Student: What chemical problem does this site pose for a binder?

Tutor: The target, an AhpC/TSA family protein from Parapedobacter, presents aromatic side chains among loops and arginines. A binder has to cover greasy rings while accommodating the backbone polar groups and positive charges around them. All the structures and outcomes we discuss come from computation, with no experimental test behind them.

Student: The target sequence is: MKKIKLSMVMLLLLFQAGYTHAQTYSVGDSLPEEFFSTVHPAMDLTTGESTTVKLEDYRDKLVILYFWFNGCSPCIRSFIKCDSIQPLLKGENYVVIPFTYQTLETTQRILRRFQWNMTSIIADSVLYEAFAGRSFRNTAWIKDGRVYATPESKFLTAENIRKVLAGHREAFPLEARQPQRAGNQPTR

The starting minibinder, 63 residues long, is: MTEEEKEDFENWVEFGKILIEHGGLENATEEEFVDVYVYVANFDPDDEEIREQLRAVFREVTA

In silico complex, binder last:
Amino acid sequence: MKKIKLSMVMLLLLFQAGYTHAQTYSVGDSLPEEFFSTVHPAMDLTTGESTTVKLEDYRDKLVILYFWFNGCSPCIRSFIKCDSIQPLLKGENYVVIPFTYQTLETTQRILRRFQWNMTSIIADSVLYEAFAGRSFRNTAWIKDGRVYATPESKFLTAENIRKVLAGHREAFPLEARQPQRAGNQPTR
Amino acid sequence: MTEEEKEDFENWVEFGKILIEHGGLENATEEEFVDVYVYVANFDPDDEEIREQLRAVFREVTA
């Protein structure tokens, strides 16, 4: 090909620069190396101390990512459940990692009222967008480098964790309600 | 309005901006926004006071 017109190349470059490439992961997708190698700012939910989380450190575990924010009262109540099931699952190869877009200061204020035995990713600019989509509820279950499921938090139970760790292909149904449709919500 | 209630509303508005910009709700109606917000944040869908507060969040975010 002799020459591509400079104006067409410039238009293509400008068009691509204006695209946001929202990489939304679906159930069954393999996660790229960058997903695991990224170092996330984090906070100890017991002490409020700043730390980091790198998902590579948990690559051989069932990882349950749990979206939350300060002000989400149901999320906060569910963390009590996450703590209460830990003794039932002692020695099982899993971790619950909360994540929020909120800053260290905002998340530290929740510790005036609550403390939990978990470490949360904070200041997230990556994980919510990676799973944001019509099927994302508020948890993402990751196993063997792949998205296992993106269920509602009500499915975060000791029984379901054991089923997934035992290698059941479908431990629980994915509730696939479309968030954009008015009145299309799961039944209680 | 208590300081806790003001802080909660501010946090709700901030997540509302995330939903508009990154959650696929750029062109959502008020009711679509509220329905999604209730669902993702795990609020009780029958709590009309929460839903009315989330309508106020939508108006604040889209003002």

How do they meet?

Tutor: The binder's first helix sets Phe15 against the target's Phe67, Phe69, Tyr101 and Tyr128, while its Glu4 and Glu7 form salt bridges with target arginines. Its second helix and the following loop add further contacts. We compare each design with the baseline, the best so far.

Student: What does W12E/E14F do in the first helix?

Tutor: Predicted affinity falls. Binder Trp12 originally packs against target Gly71 and hydrogen-bonds to its backbone, while binder Glu14 rests on target Tyr101. The variant has no reliable pose. Glutamate lacks both the indole's broad face and its hydrogen-bond donor, a plausible cause, but either mutation could be responsible.

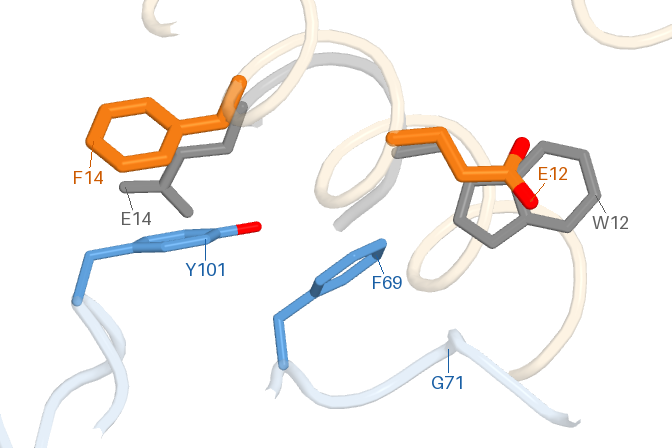
W12E/E14F near target Phe69, Gly71 and Tyr101, with old side chains in gray, new ones in orange and target residues in blue. Only one of the repeated predictions is pictured each time, with dashes for its possible hydrogen bonds; only those that persist from model to model count as bonds in the text.

Student: And N11F/Y37F, one mutation in each helix?

Tutor: Computed binding stays about level. Binder Phe11 gives up the asparagine's hydrogen bonds to target Asn70, Tyr101 and Gln102, and instead lies against Asn70, Gly71 and Thr106. Binder Phe37 touches target Phe69 as the tyrosine does. New packing may offset lost polar contacts. The baseline stands.

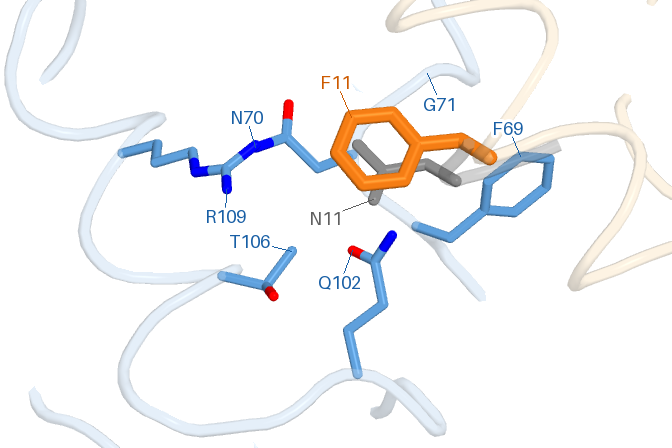
N11F with target Asn70, Gly71, Gln102 and Thr106.

Student: What about Y39R/F43D?

Tutor: The pair is predicted to be tolerated, without a gain. Binder Tyr39 packs against and hydrogen-bonds to target Arg137. Arg39 instead bonds to the backbone of target Arg134 and Phe136, but brings its positive charge close to Arg137, which may cancel the benefit. In the binder's loop, Asp43 retains the phenylalanine's contact with target Pro74.

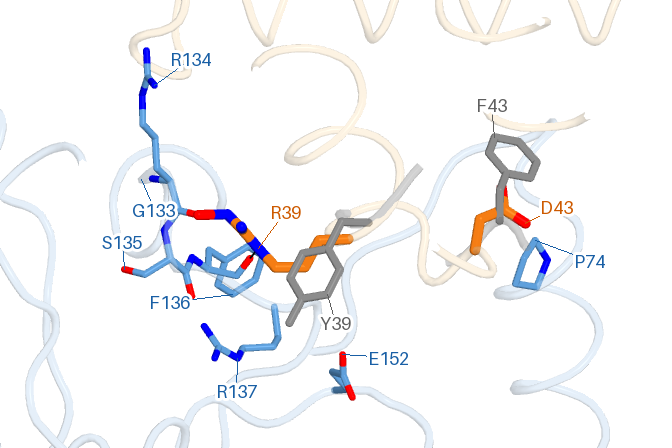
Y39R/F43D with target Pro74, Arg134, Phe136 and Arg137.

Student: How does A41R fare in the second helix?

Tutor: It is predicted to weaken binding. The binder's Ala41 sits against the target's Phe69, and with arginine there the complex cannot be placed with confidence. I infer that a long, charged side chain fits poorly where a methyl group meets a ring.

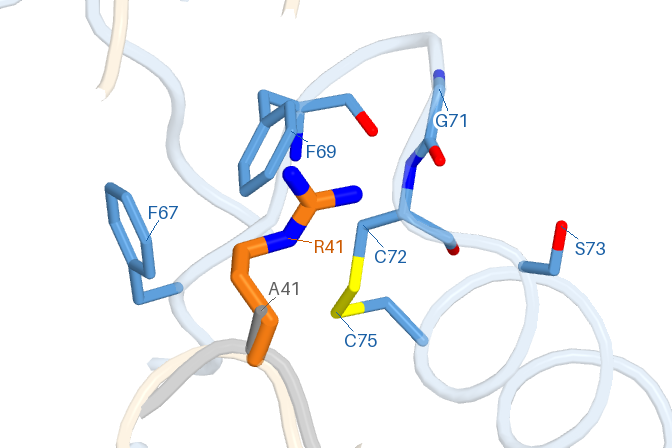
A41R laid onto the earlier design's pose, near target Phe67, Phe69 and Cys72.

Student: And D46Y, in the loop after that helix?

Tutor: Predicted affinity hardly moves. Binder Asp46 has no lasting contact with the target, and tyrosine only grazes target Arg181. The ring probably buries too little surface to matter.

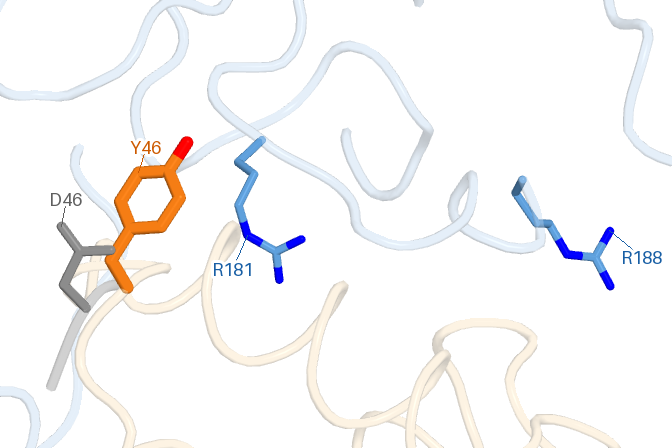
D46Y with target Arg181 and Arg188.

Student: What happens with E4W/V40Y?

Tutor: It is expected neither to help nor to hurt. Binder Trp4 still leans on target Arg113 but cannot form glutamate's salt bridge. Binder Val40 contacts target Phe67, whereas Tyr40 reaches Tyr128 and Phe136 and hydrogen-bonds to the Gly133 backbone. Gains and losses may balance, and we keep neither mutation.

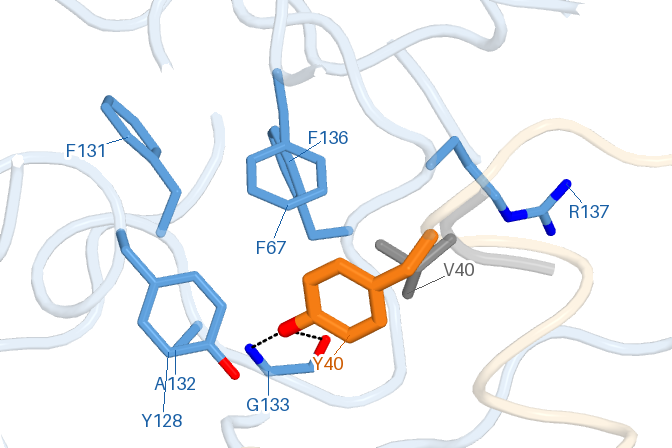
V40Y with target Phe67, Tyr128, Gly133 and Phe136.

Student: How about Y39H/A41S?

Tutor: Computed binding is essentially unchanged. Binder His39 stays against target Arg137 without the tyrosine's hydrogen bond, so that bond looks dispensable. Binder Ser41 keeps alanine's contact with target Phe69, suggesting that a little polarity is acceptable there if the side chain stays small.

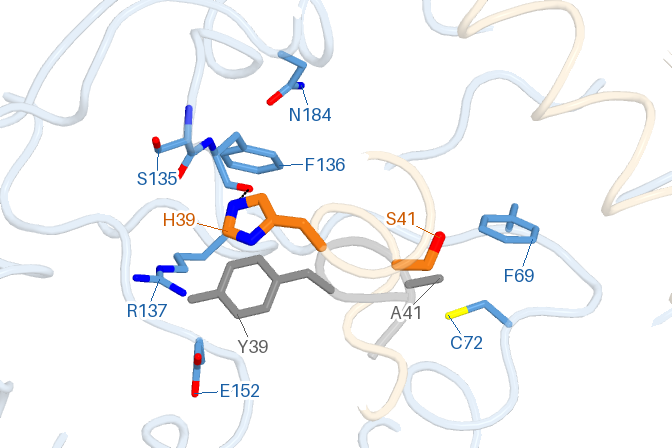
Y39H/A41S with target Phe69, Cys72 and Arg137.

Student: Does the charge reversal E32R matter?

Tutor: It is predicted to be tolerated, with no advantage. Neither glutamate nor arginine at this spot in the binder's second helix holds a steady contact with the target, which probably explains the indifference.

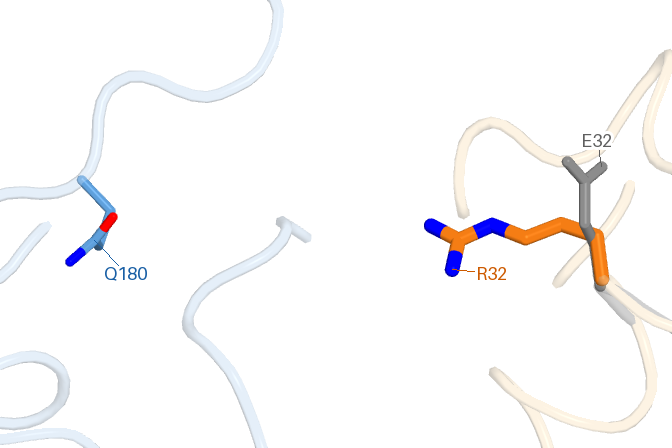
E32R with target Gln180.

Student: Back in the first helix, what comes of F15Y/I18M?

Tutor: Predicted affinity remains about the same. Binder Tyr15 keeps the phenylalanine's aromatic partners and its backbone hydrogen bond to target Tyr101. Binder Ile18 touches Tyr101, and methionine extends to target Tyr128 as well. Elsewhere, binder Glu4 loses its salt bridge to target Arg113. The extra reach brings no net benefit.

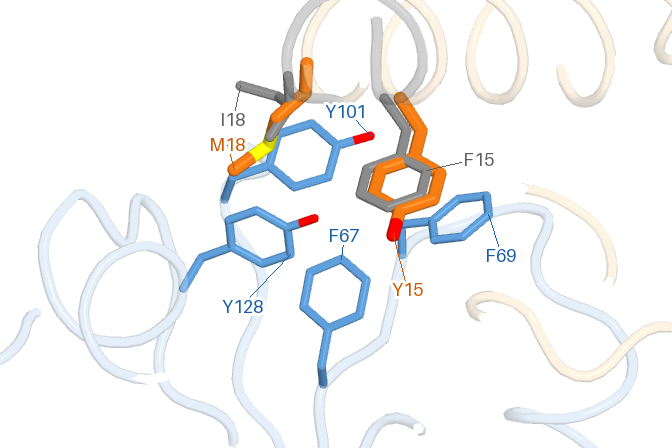
F15Y/I18M with target Phe67, Phe69, Tyr101 and Tyr128.

Student: And V40I/D44L?

Tutor: That combination is predicted to be damaging, and it yields no dependable pose. In the baseline, binder Val40 meets target Phe67, while Asp44 in the binder's loop has no stable partner on the target. Isoleucine might fit awkwardly, or leucine might unsettle the loop, but the contacts cannot tell us.

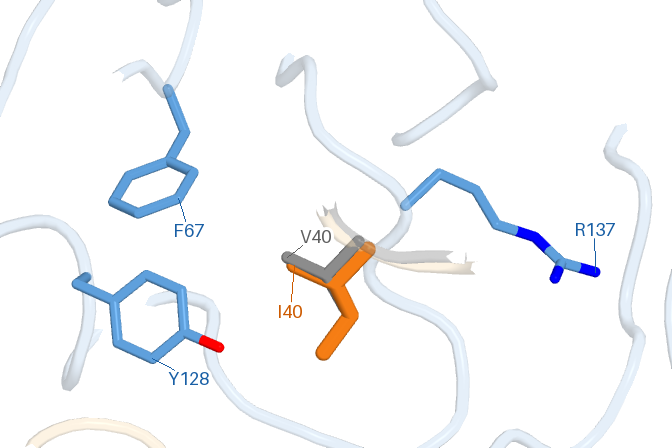
V40I laid onto the earlier design's pose, near target Phe67, Tyr128 and Arg137.

Student: What does V36I do in the second helix?

Tutor: Computed binding holds steady. Binder Val36 makes no consistent target contact, whereas the longer isoleucine reaches target Arg134 and the pose shifts. Touching a flexible, charged side chain seems to be worth little here, so our baseline is still the starting design.

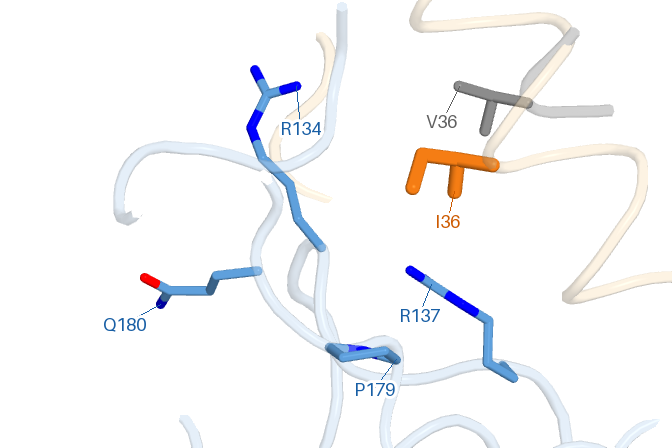
V36I with target Arg134 and Arg137.

Student: What about I18F in the first helix?

Tutor: Predicted affinity rises sharply. Where binder Ile18 touches only target Tyr101, phenylalanine lies against Tyr101, Ser125 and Tyr128. The pose shifts, bringing binder His22 onto target Ser125 and binder Trp12 onto target Phe69. The gain comes despite losing the salt bridge from binder Glu4 and the hydrogen bond from binder Asn11 to target Gln102.

Student: But methionine also reaches the target's Tyr128.

Tutor: Yes, so reach alone is an unlikely explanation, although that design also changes position 15. A flat, rigid ring probably fills the space by the target's tyrosines better than a flexible chain does. I18F becomes the baseline.

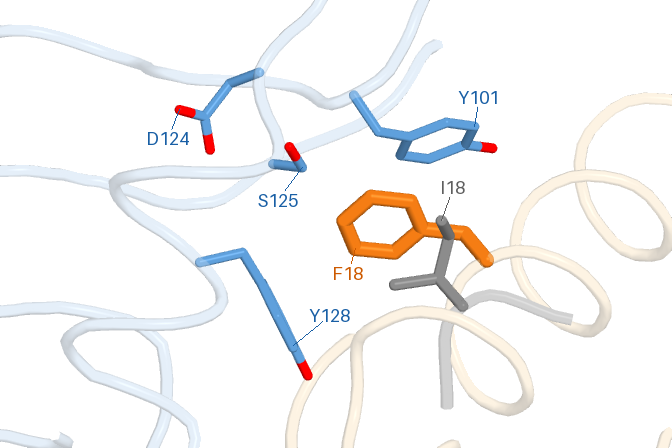
I18F with target Tyr101, Ser125 and Tyr128.

Student: On that baseline, how does V40Y/A41G fare?

Tutor: Computed binding goes down. Binder Tyr40 keeps valine's current partners, target Phe67 and Tyr128, and adds Phe136. But binder Gly41 only brushes target Phe69, where alanine packs against it, and binder Phe15 loses touch with target Tyr128. Since Tyr40 appears in an earlier design with no net loss, I suspect glycine, which removes a methyl group and tends to destabilize helices. Neither mutation is isolated, though.

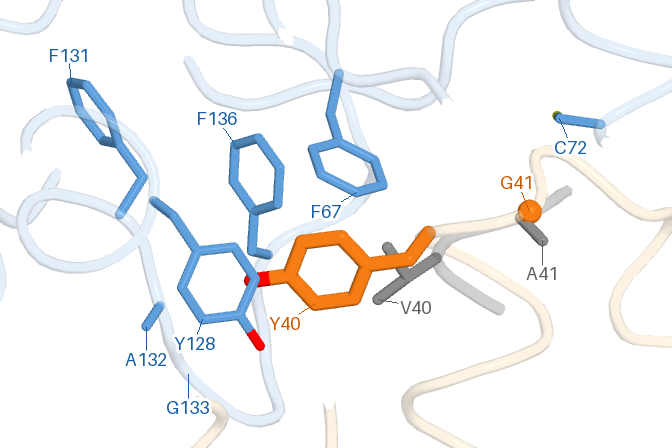
V40Y/A41G with target Phe67, Cys72, Tyr128 and Phe136.

Student: And V40K alone?

Tutor: It leaves predicted affinity roughly where it is. Binder Lys40 trades valine's packing on target Phe67 and Tyr128 for hydrogen bonds to the backbone of Gly133 and Phe136. Its length presumably lets the charged tip reach those carbonyls, compensating for the lost packing. We keep valine.

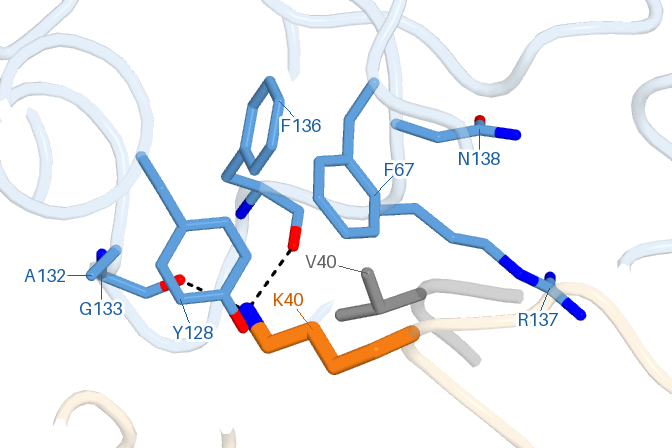
V40K with target Phe67, Tyr128, Gly133 and Phe136.

Student: What happens with F15M/Y37W?

Tutor: This pair is predicted to strengthen binding. Binder Met15 keeps target Phe67, Phe69 and Tyr101, including the backbone hydrogen bond, but gives up Tyr128. Binder Trp37 replaces tyrosine against target Phe69. Binder Phe18 now also reaches target Phe67, and binder Phe43 meets target Cys72, while binder Trp12 leaves Phe69. Pliable methionine may let the neighboring ring settle in, and tryptophan offers a wider face, but neither can take sole credit. Both are carried forward.

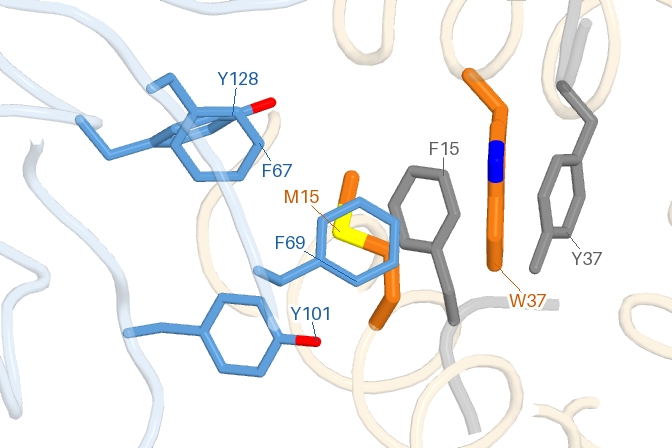
F15M/Y37W with target Phe67, Phe69, Tyr101 and Tyr128.

Student: Which design is best overall?

Tutor: F15M/I18F/Y37W, which has a confidently modelled interface and far higher predicted affinity than the start. Its sequence is: MTEEEKEDFENWVEMGKFLIEHGGLENATEEEFVDVWVYVANFDPDDEEIREQLRAVFREVTA

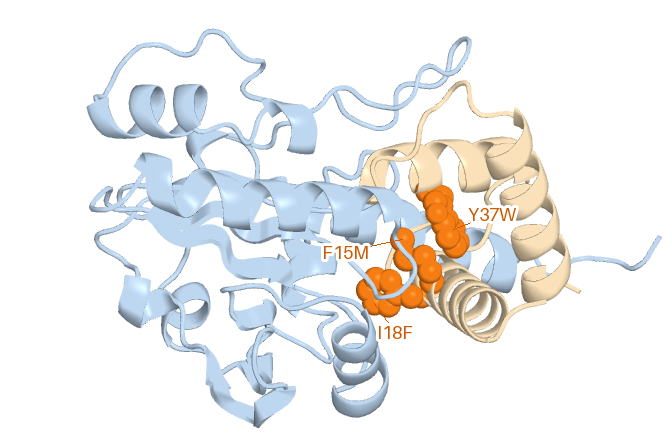
The final complex, with the target in pale blue, the binder in pale orange and side chains that differ from the start as orange spheres.

Student: So what does this target want from a binder?

Tutor: The predictions favor close nonpolar packing over the target's Phe67, Phe69, Tyr101 and Tyr128. On the binder, that means phenylalanine at 18, supported by methionine at 15 together with tryptophan at 37. They favor a small side chain at 41, alanine or serine, and probably keeping Trp12 against the target's Gly71. Binder positions 11, 39 and 40 accept some quite different side chains, although their new contacts bring no net predicted gain, and the changes tried at 32, 36 and 46 matter little. The predictions argue against arginine at 41 and against the pairs W12E/E14F, V40I/D44L and V40Y/A41G, in which the blame remains unassigned.